# Side-chain changes in a minibinder against a Sporosarcina methyltransferase

The target is methylated-DNA--protein-cysteine methyltransferase from Sporosarcina.

Target sequence: MMIYWNSFDIEHGLVALAATEKGVCYIGLGEGSEERMKNWLSRQFGEAAVMQDADRLSDAAAEISKYLSGEIRQFVSPFDSIGTSFQLAVWEVLRDIPYGETAAYSDIAESIGRPAAVRAVASAIGKNPLLLIVPCHRVIGKNGSLSGYRDGLQWKERLLCLEKEFAGLC

Starting binder sequence: SETPEEREDREYAEHFLRAHKKNLRRYRAAVAAGDGNGNRKAARKHLRKFRNYLRLAIMFRNMYEARRRARQ

Structure prediction before any mutation:
Amino acid sequence: MMIYWNSFDIEHGLVALAATEKGVCYIGLGEGSEERMKNWLSRQFGEAAVMQDADRLSDAAAEISKYLSGEIRQFVSPFDSIGTSFQLAVWEVLRDIPYGETAAYSDIAESIGRPAAVRAVASAIGKNPLLLIVPCHRVIGKNGSLSGYRDGLQWKERLLCLEKEFAGLC
Amino acid sequence: SETPEEREDREYAEHFLRAHKKNLRRYRAAVAAGDGNGNRKAARKHLRKFRNYLRLAIMFRNMYEARRRARQ
């Protein structure tokens, strides 16, 4: 199996990307994201063949840039969700949260038929490798608290503000 | 014979299929009860759930089939 990666220094900050042959499998945002991505790749795939390939990831990077500037609301880049069955169920229902809207952690637990598993759901959300494509930033506490975000709460605040600003323009 | 990963995918598919059928029955019951005392709200709730659970059941069924095909 070949794993492709690159980091892009775009207007909005650093974006770390990795892909399998099926599509994007990791998105990291901001400072330190390349190192976090490489550590995740090592844990997930061990010492498998890993190749830096900017051209292969450039369409996904451009799409992320457009999203971060408010030009698009959804992604068409192929992606490869890699995780346990529980994680995959959680991440799949996250993709149903509309742009500019939020859901509570308990709503996600109910959506996967596991209403008592809110803490396990929160853990799965925090381990989401595909930021933006799987919109874990749209899950907040019932009291409005942000709780956490894999690449930093500042990014979660930024993404929520971005989506709120642009949700009314269509 | 199934691998552990195939068994897990099948069990998740079965879980969501059961949840789908349960919510479809509850949706039909809420619709049959008419438009009073929260029946419309209950119907909308169960509609969202049975559609969601069917989608999840199909996703795990497809993952199950894909793993078996790759092994054969």

Every structure here is predicted, and every verdict on binding is computed from those models rather than measured.

## K49->R

In helix 2 of the binder, K49 lies against the target's E110 and forms a salt bridge with it. What does K49->R do to the starting design, our baseline?

Prediction: The mutant ranks about the same, and the baseline stands. R49 also pairs with E110, so the two positive side chains appear interchangeable here.

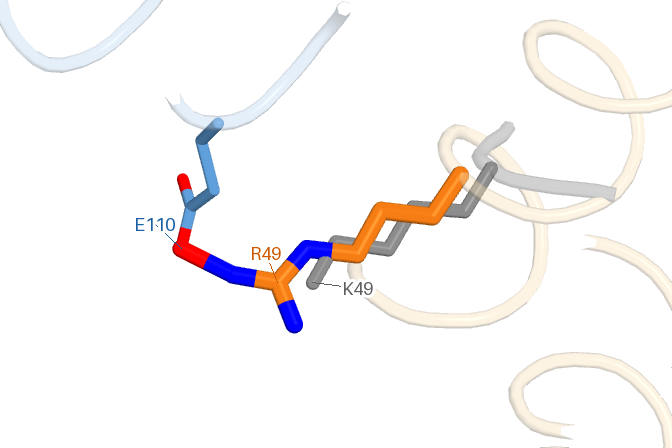
K49->R beside target E110, with the old side chain in gray, the new one in orange and the target's residues in blue. The close-ups each come from a single predicted structure, whose polar contacts are dashed; some don't hold up in repeat predictions, and the text doesn't count them.

## F16->H

F16, in binder helix 1, rests on target A89 and I112. How does the smaller, more polar ring of F16->H compare?

Prediction: It ranks lower, so F16 stays. The mutant cannot be placed on the target with confidence, but a polar ring plausibly suits these nonpolar neighbors less well.

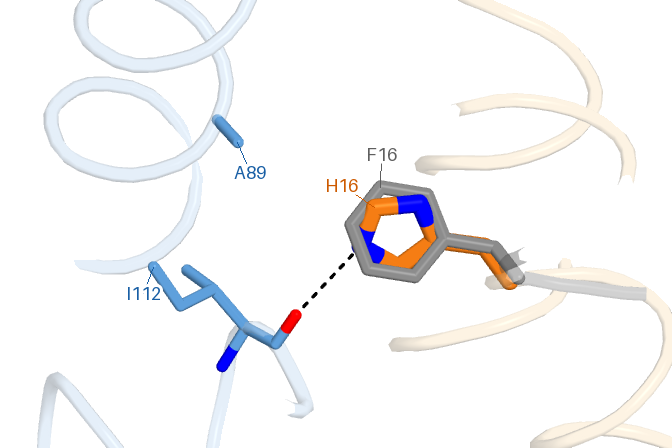
F16->H with target A89 and I112.

## H15->E

Next door, the binder's H15 only grazes target I112, G113 and R114. What follows when H15->E puts a negative charge there?

Prediction: The change is predicted to be neutral and is not kept. E15 forms a salt bridge with R114, while binder E8 loses its hydrogen bond to target S85 and binder Y12 its contact with target F86. The gain and losses may cancel.

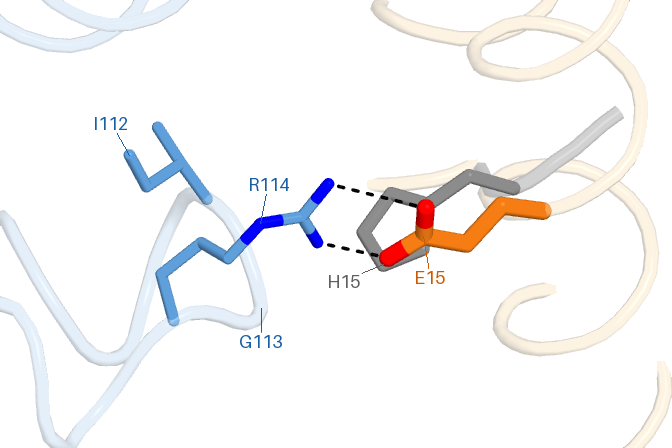
H15->E with target I112, G113 and R114.

## K49->T

K49->T replaces the binder lysine that pairs with target E110 by a short, uncharged residue. How much does that charge matter?

Prediction: Predicted affinity is about the same, and K49 remains. T49 has no lasting contact with the target, which suggests that the salt bridge contributes little.

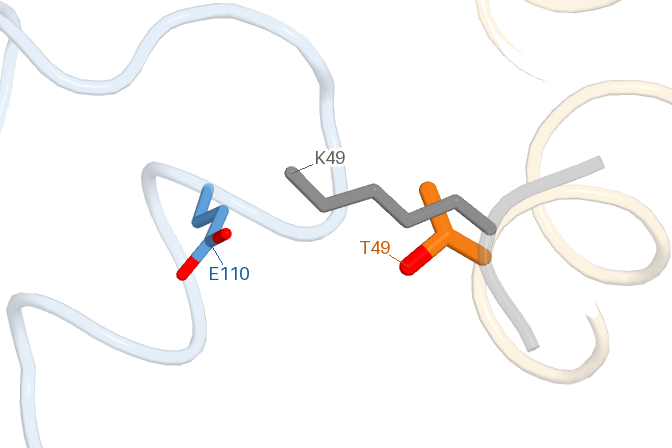
K49->T with target E110.

## Y53->N

Y53, in binder helix 2, hydrogen-bonds to the backbone of target E110 and G113 and leans on S111, I112 and G113. Where does Y53->N, with its small amide, rank?

Prediction: It ranks higher and becomes the baseline. N53 itself makes no steady target contact. Binder H15 now meets target I112 and hydrogen-bonds to the G113 backbone, and binder N52 trades its bond to the target's S111 backbone for contact with D96. The binder's E8 hydrogen bond and K49 salt bridge are lost. Removing the bulky ring may let its neighbors settle more favorably.

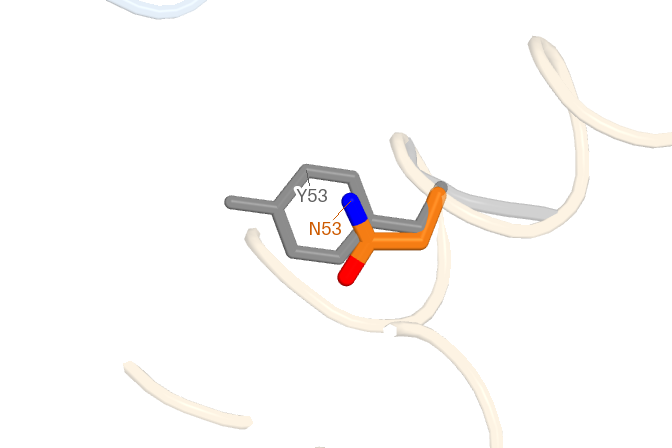
Y53->N, with the old binder laid onto the new pose and no target residue near enough to draw.

## Y12->E

In this baseline, Y12 of binder helix 1 touches target S85, F86, A89 and R114. What happens when Y12->E places an acid near that arginine?

Prediction: Predicted affinity is far lower, and the change is dropped. No reliable pose emerges. Any attraction to R114 probably cannot replace the ring's packing.

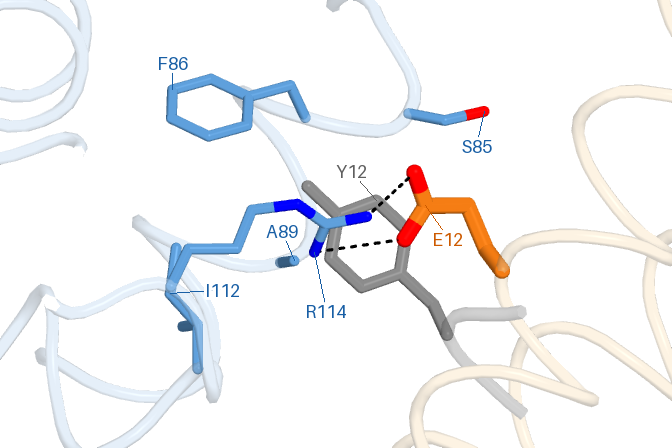
Y12->E among target S85, F86, A89, I112 and R114.

## Y12->R

Y12->R gives the same binder position a long, positive side chain. How does it fare in place of the ring against target S85, F86, A89 and R114?

Prediction: The mutant is far inferior by the score, so Y12 stays. Its placement is uncertain. Repulsion from R114 could contribute, but since both charges fare badly, loss of the ring is the simpler explanation.

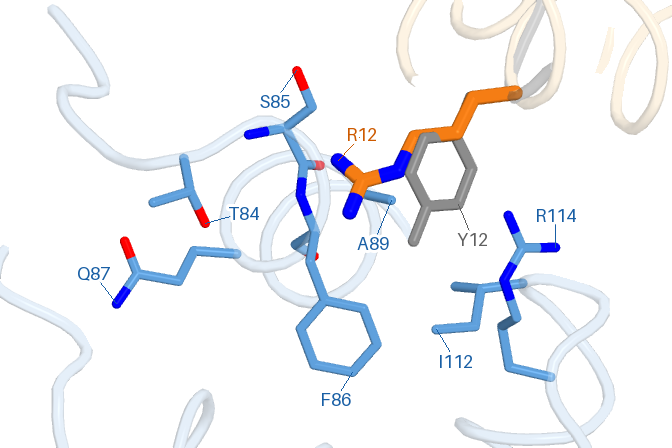
Y12->R laid onto the earlier design's pose, with target residues including S85, F86, A89 and R114.

## F60->Y

F60, in binder helix 2, sits against target S85, L88 and A89. What is the effect of the hydroxyl added by F60->Y?

Prediction: The change is predicted to be strongly deleterious and is set aside. Y60 hydrogen-bonds to the backbone of S85 and A89 and still touches both, but leaves L88. Binder H15 shifts its packing from target I112 to R114, and binder K49 regains target E110. The new bonds may not repay the cost of burying a hydroxyl and disturbing the ring's fit.

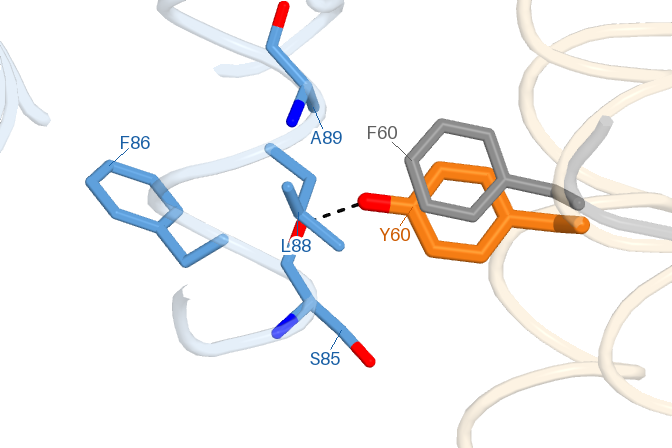
F60->Y with target S85, F86, L88 and A89.

## Y12->S

Binder Y12 brings both a ring and a hydroxyl to target S85, F86, A89 and R114. What if Y12->S leaves only a hydroxyl on a short stem?

Prediction: This ranks far lower, and the baseline holds. The model yields no trustworthy pose. Serine is probably too small to cover the surface that tyrosine spans.

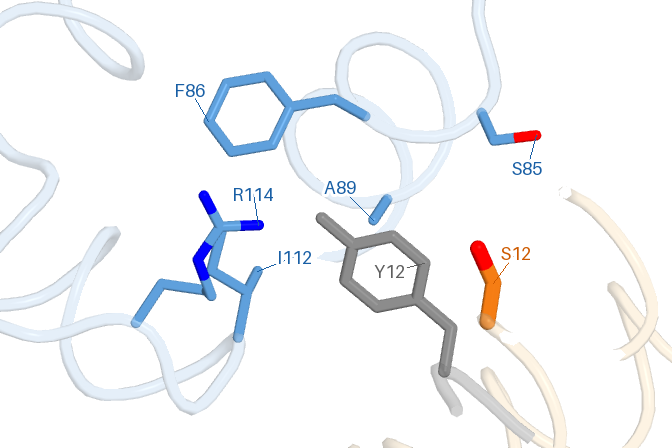
Y12->S among target S85, F86, A89, I112 and R114.

## F60->I

F60->I exchanges the binder's ring on target S85, L88 and A89 for a branched aliphatic group. How do these two hydrophobic residues compare?

Prediction: Predicted affinity is far lower with isoleucine, so F60 is retained. There is no dependable pose to inspect, but alongside the tyrosine result, this suggests that the site needs both the shape and the nonpolar tip of phenylalanine.

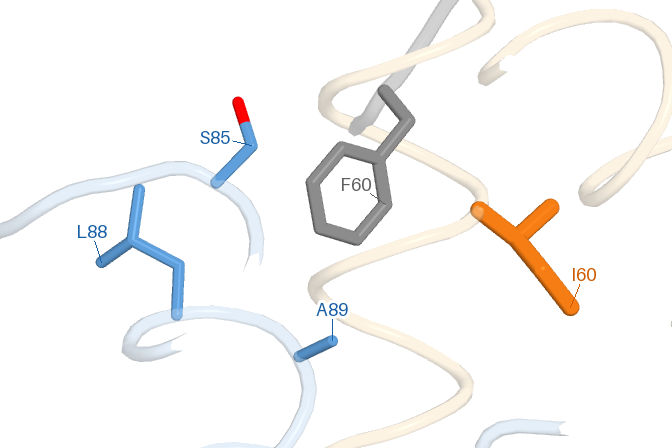
F60->I laid onto the earlier design's pose, with target S85, L88 and A89.

## Y12->T

Y12->T offers a hydroxyl and a methyl where the binder's tyrosine meets target S85, F86, A89 and R114. What does that combination do?

Prediction: It is predicted to be strongly deleterious and is not adopted. Again the binder finds no convincing position. Acidic, basic and small polar replacements all rank far lower, pointing to the aromatic ring as the likely requirement.

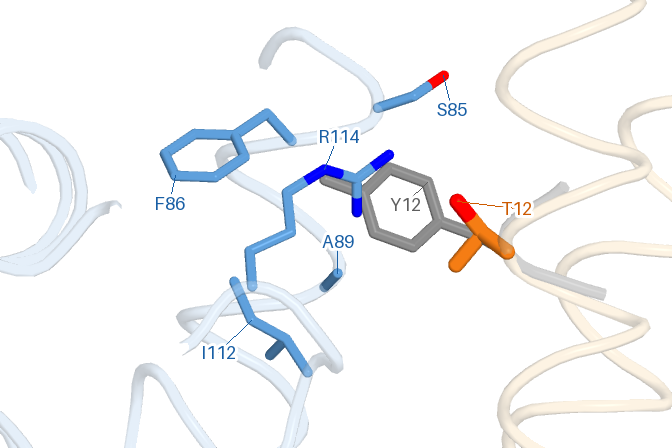
Y12->T among target S85, F86, A89, I112 and R114.

## F16->Y

Binder F16 now contacts target A89, V93 and I112. How does this patch respond to the extra hydroxyl of F16->Y?

Prediction: The mutant is inferior by the score, and F16 stays. Y16 touches I112 and hydrogen-bonds to its backbone, but leaves A89 and V93 as the pose shifts. On the binder, E8 and K49 regain polar contacts while D9 and H15 lose hydrogen bonds. As with histidine, polarity seems poorly matched to this patch.

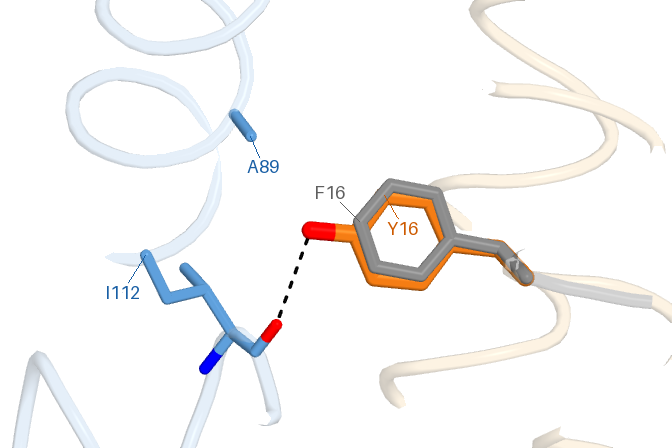
F16->Y with target A89 and I112, the old binder laid onto the new pose.

## L56->F

L56, in binder helix 2, lies against target E92. What comes of enlarging it through L56->F?

Prediction: The mutant ranks far lower and is discarded. F56 reaches target V93 as well as E92, so the contacts alone do not explain the drop. The ring may be too bulky for the space.

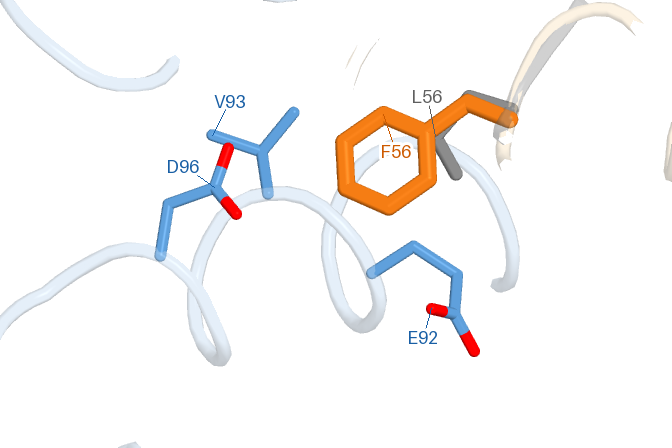
L56->F with target E92, V93 and D96.

## N37->P

N37, in binder helix 2, has no regular contact with the target. Does N37->P move the ranking, and if so, which way?

Prediction: The mutant is superior by the score and becomes the baseline, with Y53->N retained. P37 makes no steady target contact either, so the interface offers no explanation. Proline might stiffen this glycine-rich stretch of the binder.

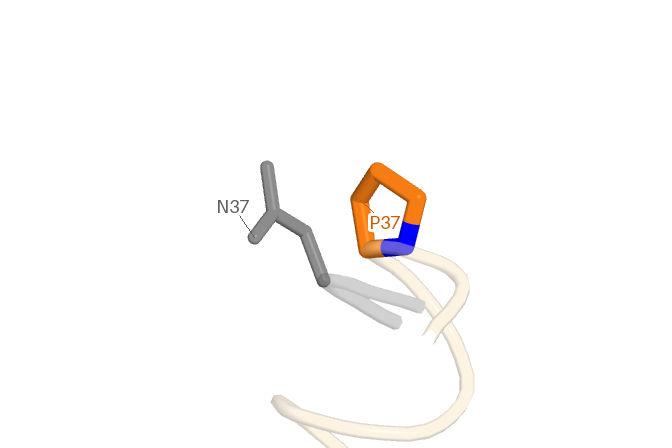
N37->P, with no target residue close enough to be shown.

## L56->I

L56->I keeps the size of the binder side chain on target E92 but moves its branch nearer the backbone. What should we expect?

Prediction: Predicted affinity is far higher, and the change joins the baseline. I56 touches target E92 and V93. Binder R48 and K49 form salt bridges with target D96 as binder R55 gives up its own, and R48 also meets target P98. Since phenylalanine reaches V93 too, that contact alone cannot account for the gain. Isoleucine's compact shape probably fits better.

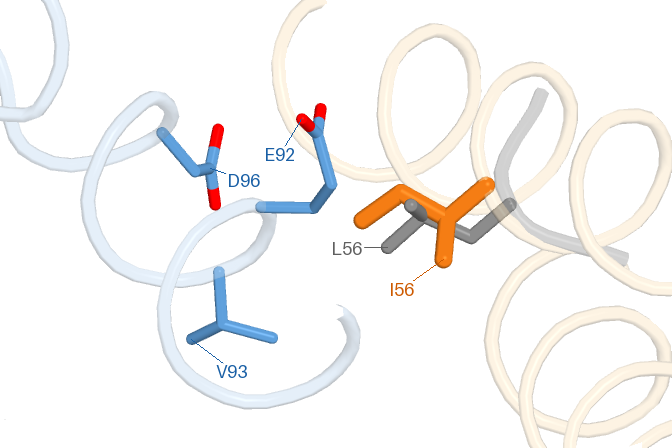
L56->I with target E92, V93 and D96.

## M59->F

M59, in binder helix 2, rests on target E92. What happens when M59->F replaces its flexible chain with a ring?

Prediction: The change is predicted to be neutral, so M59 stays. F59 touches target L88 as well as E92. Binder R55 bonds to the E92 backbone and recovers target D96, while binder R48 and K49 lose their bridges to it. These exchanges may roughly balance.

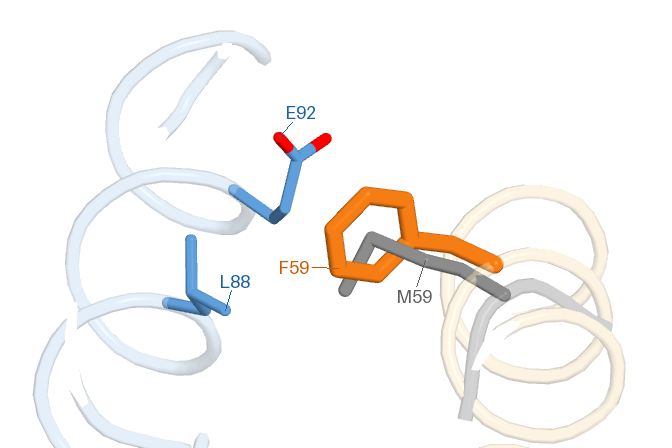
M59->F with target L88 and E92.

## H15->S

Binder H15 now hydrogen-bonds to the backbone of target S111 and G113 and nestles against I112 and G113. Where does the shorter side chain of H15->S leave the design?

Prediction: It ranks about level with the baseline, which keeps H15. S15 only brushes I112 and G113, suggesting that the histidine's contacts are largely dispensable.

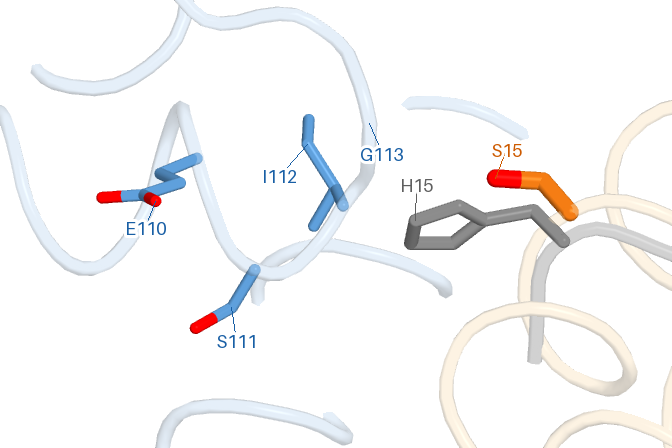
H15->S with target E110, S111, I112 and G113.

## The design with N37->P, Y53->N and L56->I

The best design overall carries these three changes. It ranks far higher than the start, and its interface is predicted with confidence.

Final binder sequence: SETPEEREDREYAEHFLRAHKKNLRRYRAAVAAGDGPGNRKAARKHLRKFRNNLRIAIMFRNMYEARRRARQ

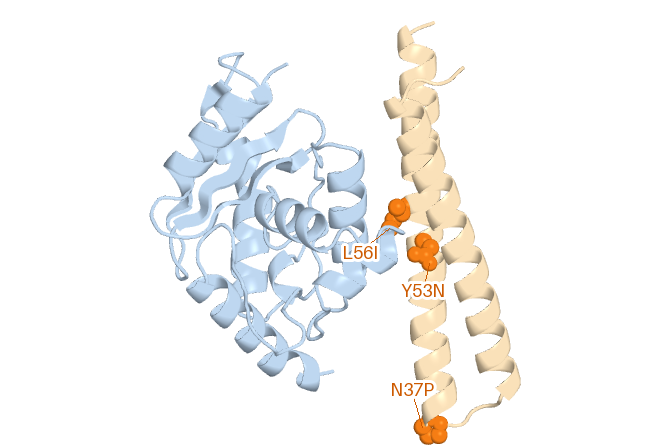
The whole final complex, with the target in pale blue, the binder in pale orange and the side chains that differ from the start as orange spheres.

## What does this target want from a binder?

The predictions favor three aromatic anchors on the binder: tyrosine at 12 against target S85, F86, A89 and R114, phenylalanine at 16 against target V93 and I112, and phenylalanine at 60 against target S85, L88 and A89. At binder position 56, facing target E92 and V93, they strongly prefer isoleucine to leucine. They also favor asparagine over tyrosine at 53 and proline at 37, although neither steadily touches the target.

Around this core, the model pairs binder E8 with target R114, D9 with target S85, R55 with target E92, and R48, K49 and N52 with target D96. Most of these polar contacts are not tested individually. Binder positions 15, 49 and 59 tolerate the changes tried, though 49 is varied only while it faces target E110.

The predictions argue against removing the ring at binder position 12 or 60, adding polarity at 16 or 60, and placing a bulky ring at 56. On this surface they favor well-fitted nonpolar packing over an extra hydrogen bond or salt bridge.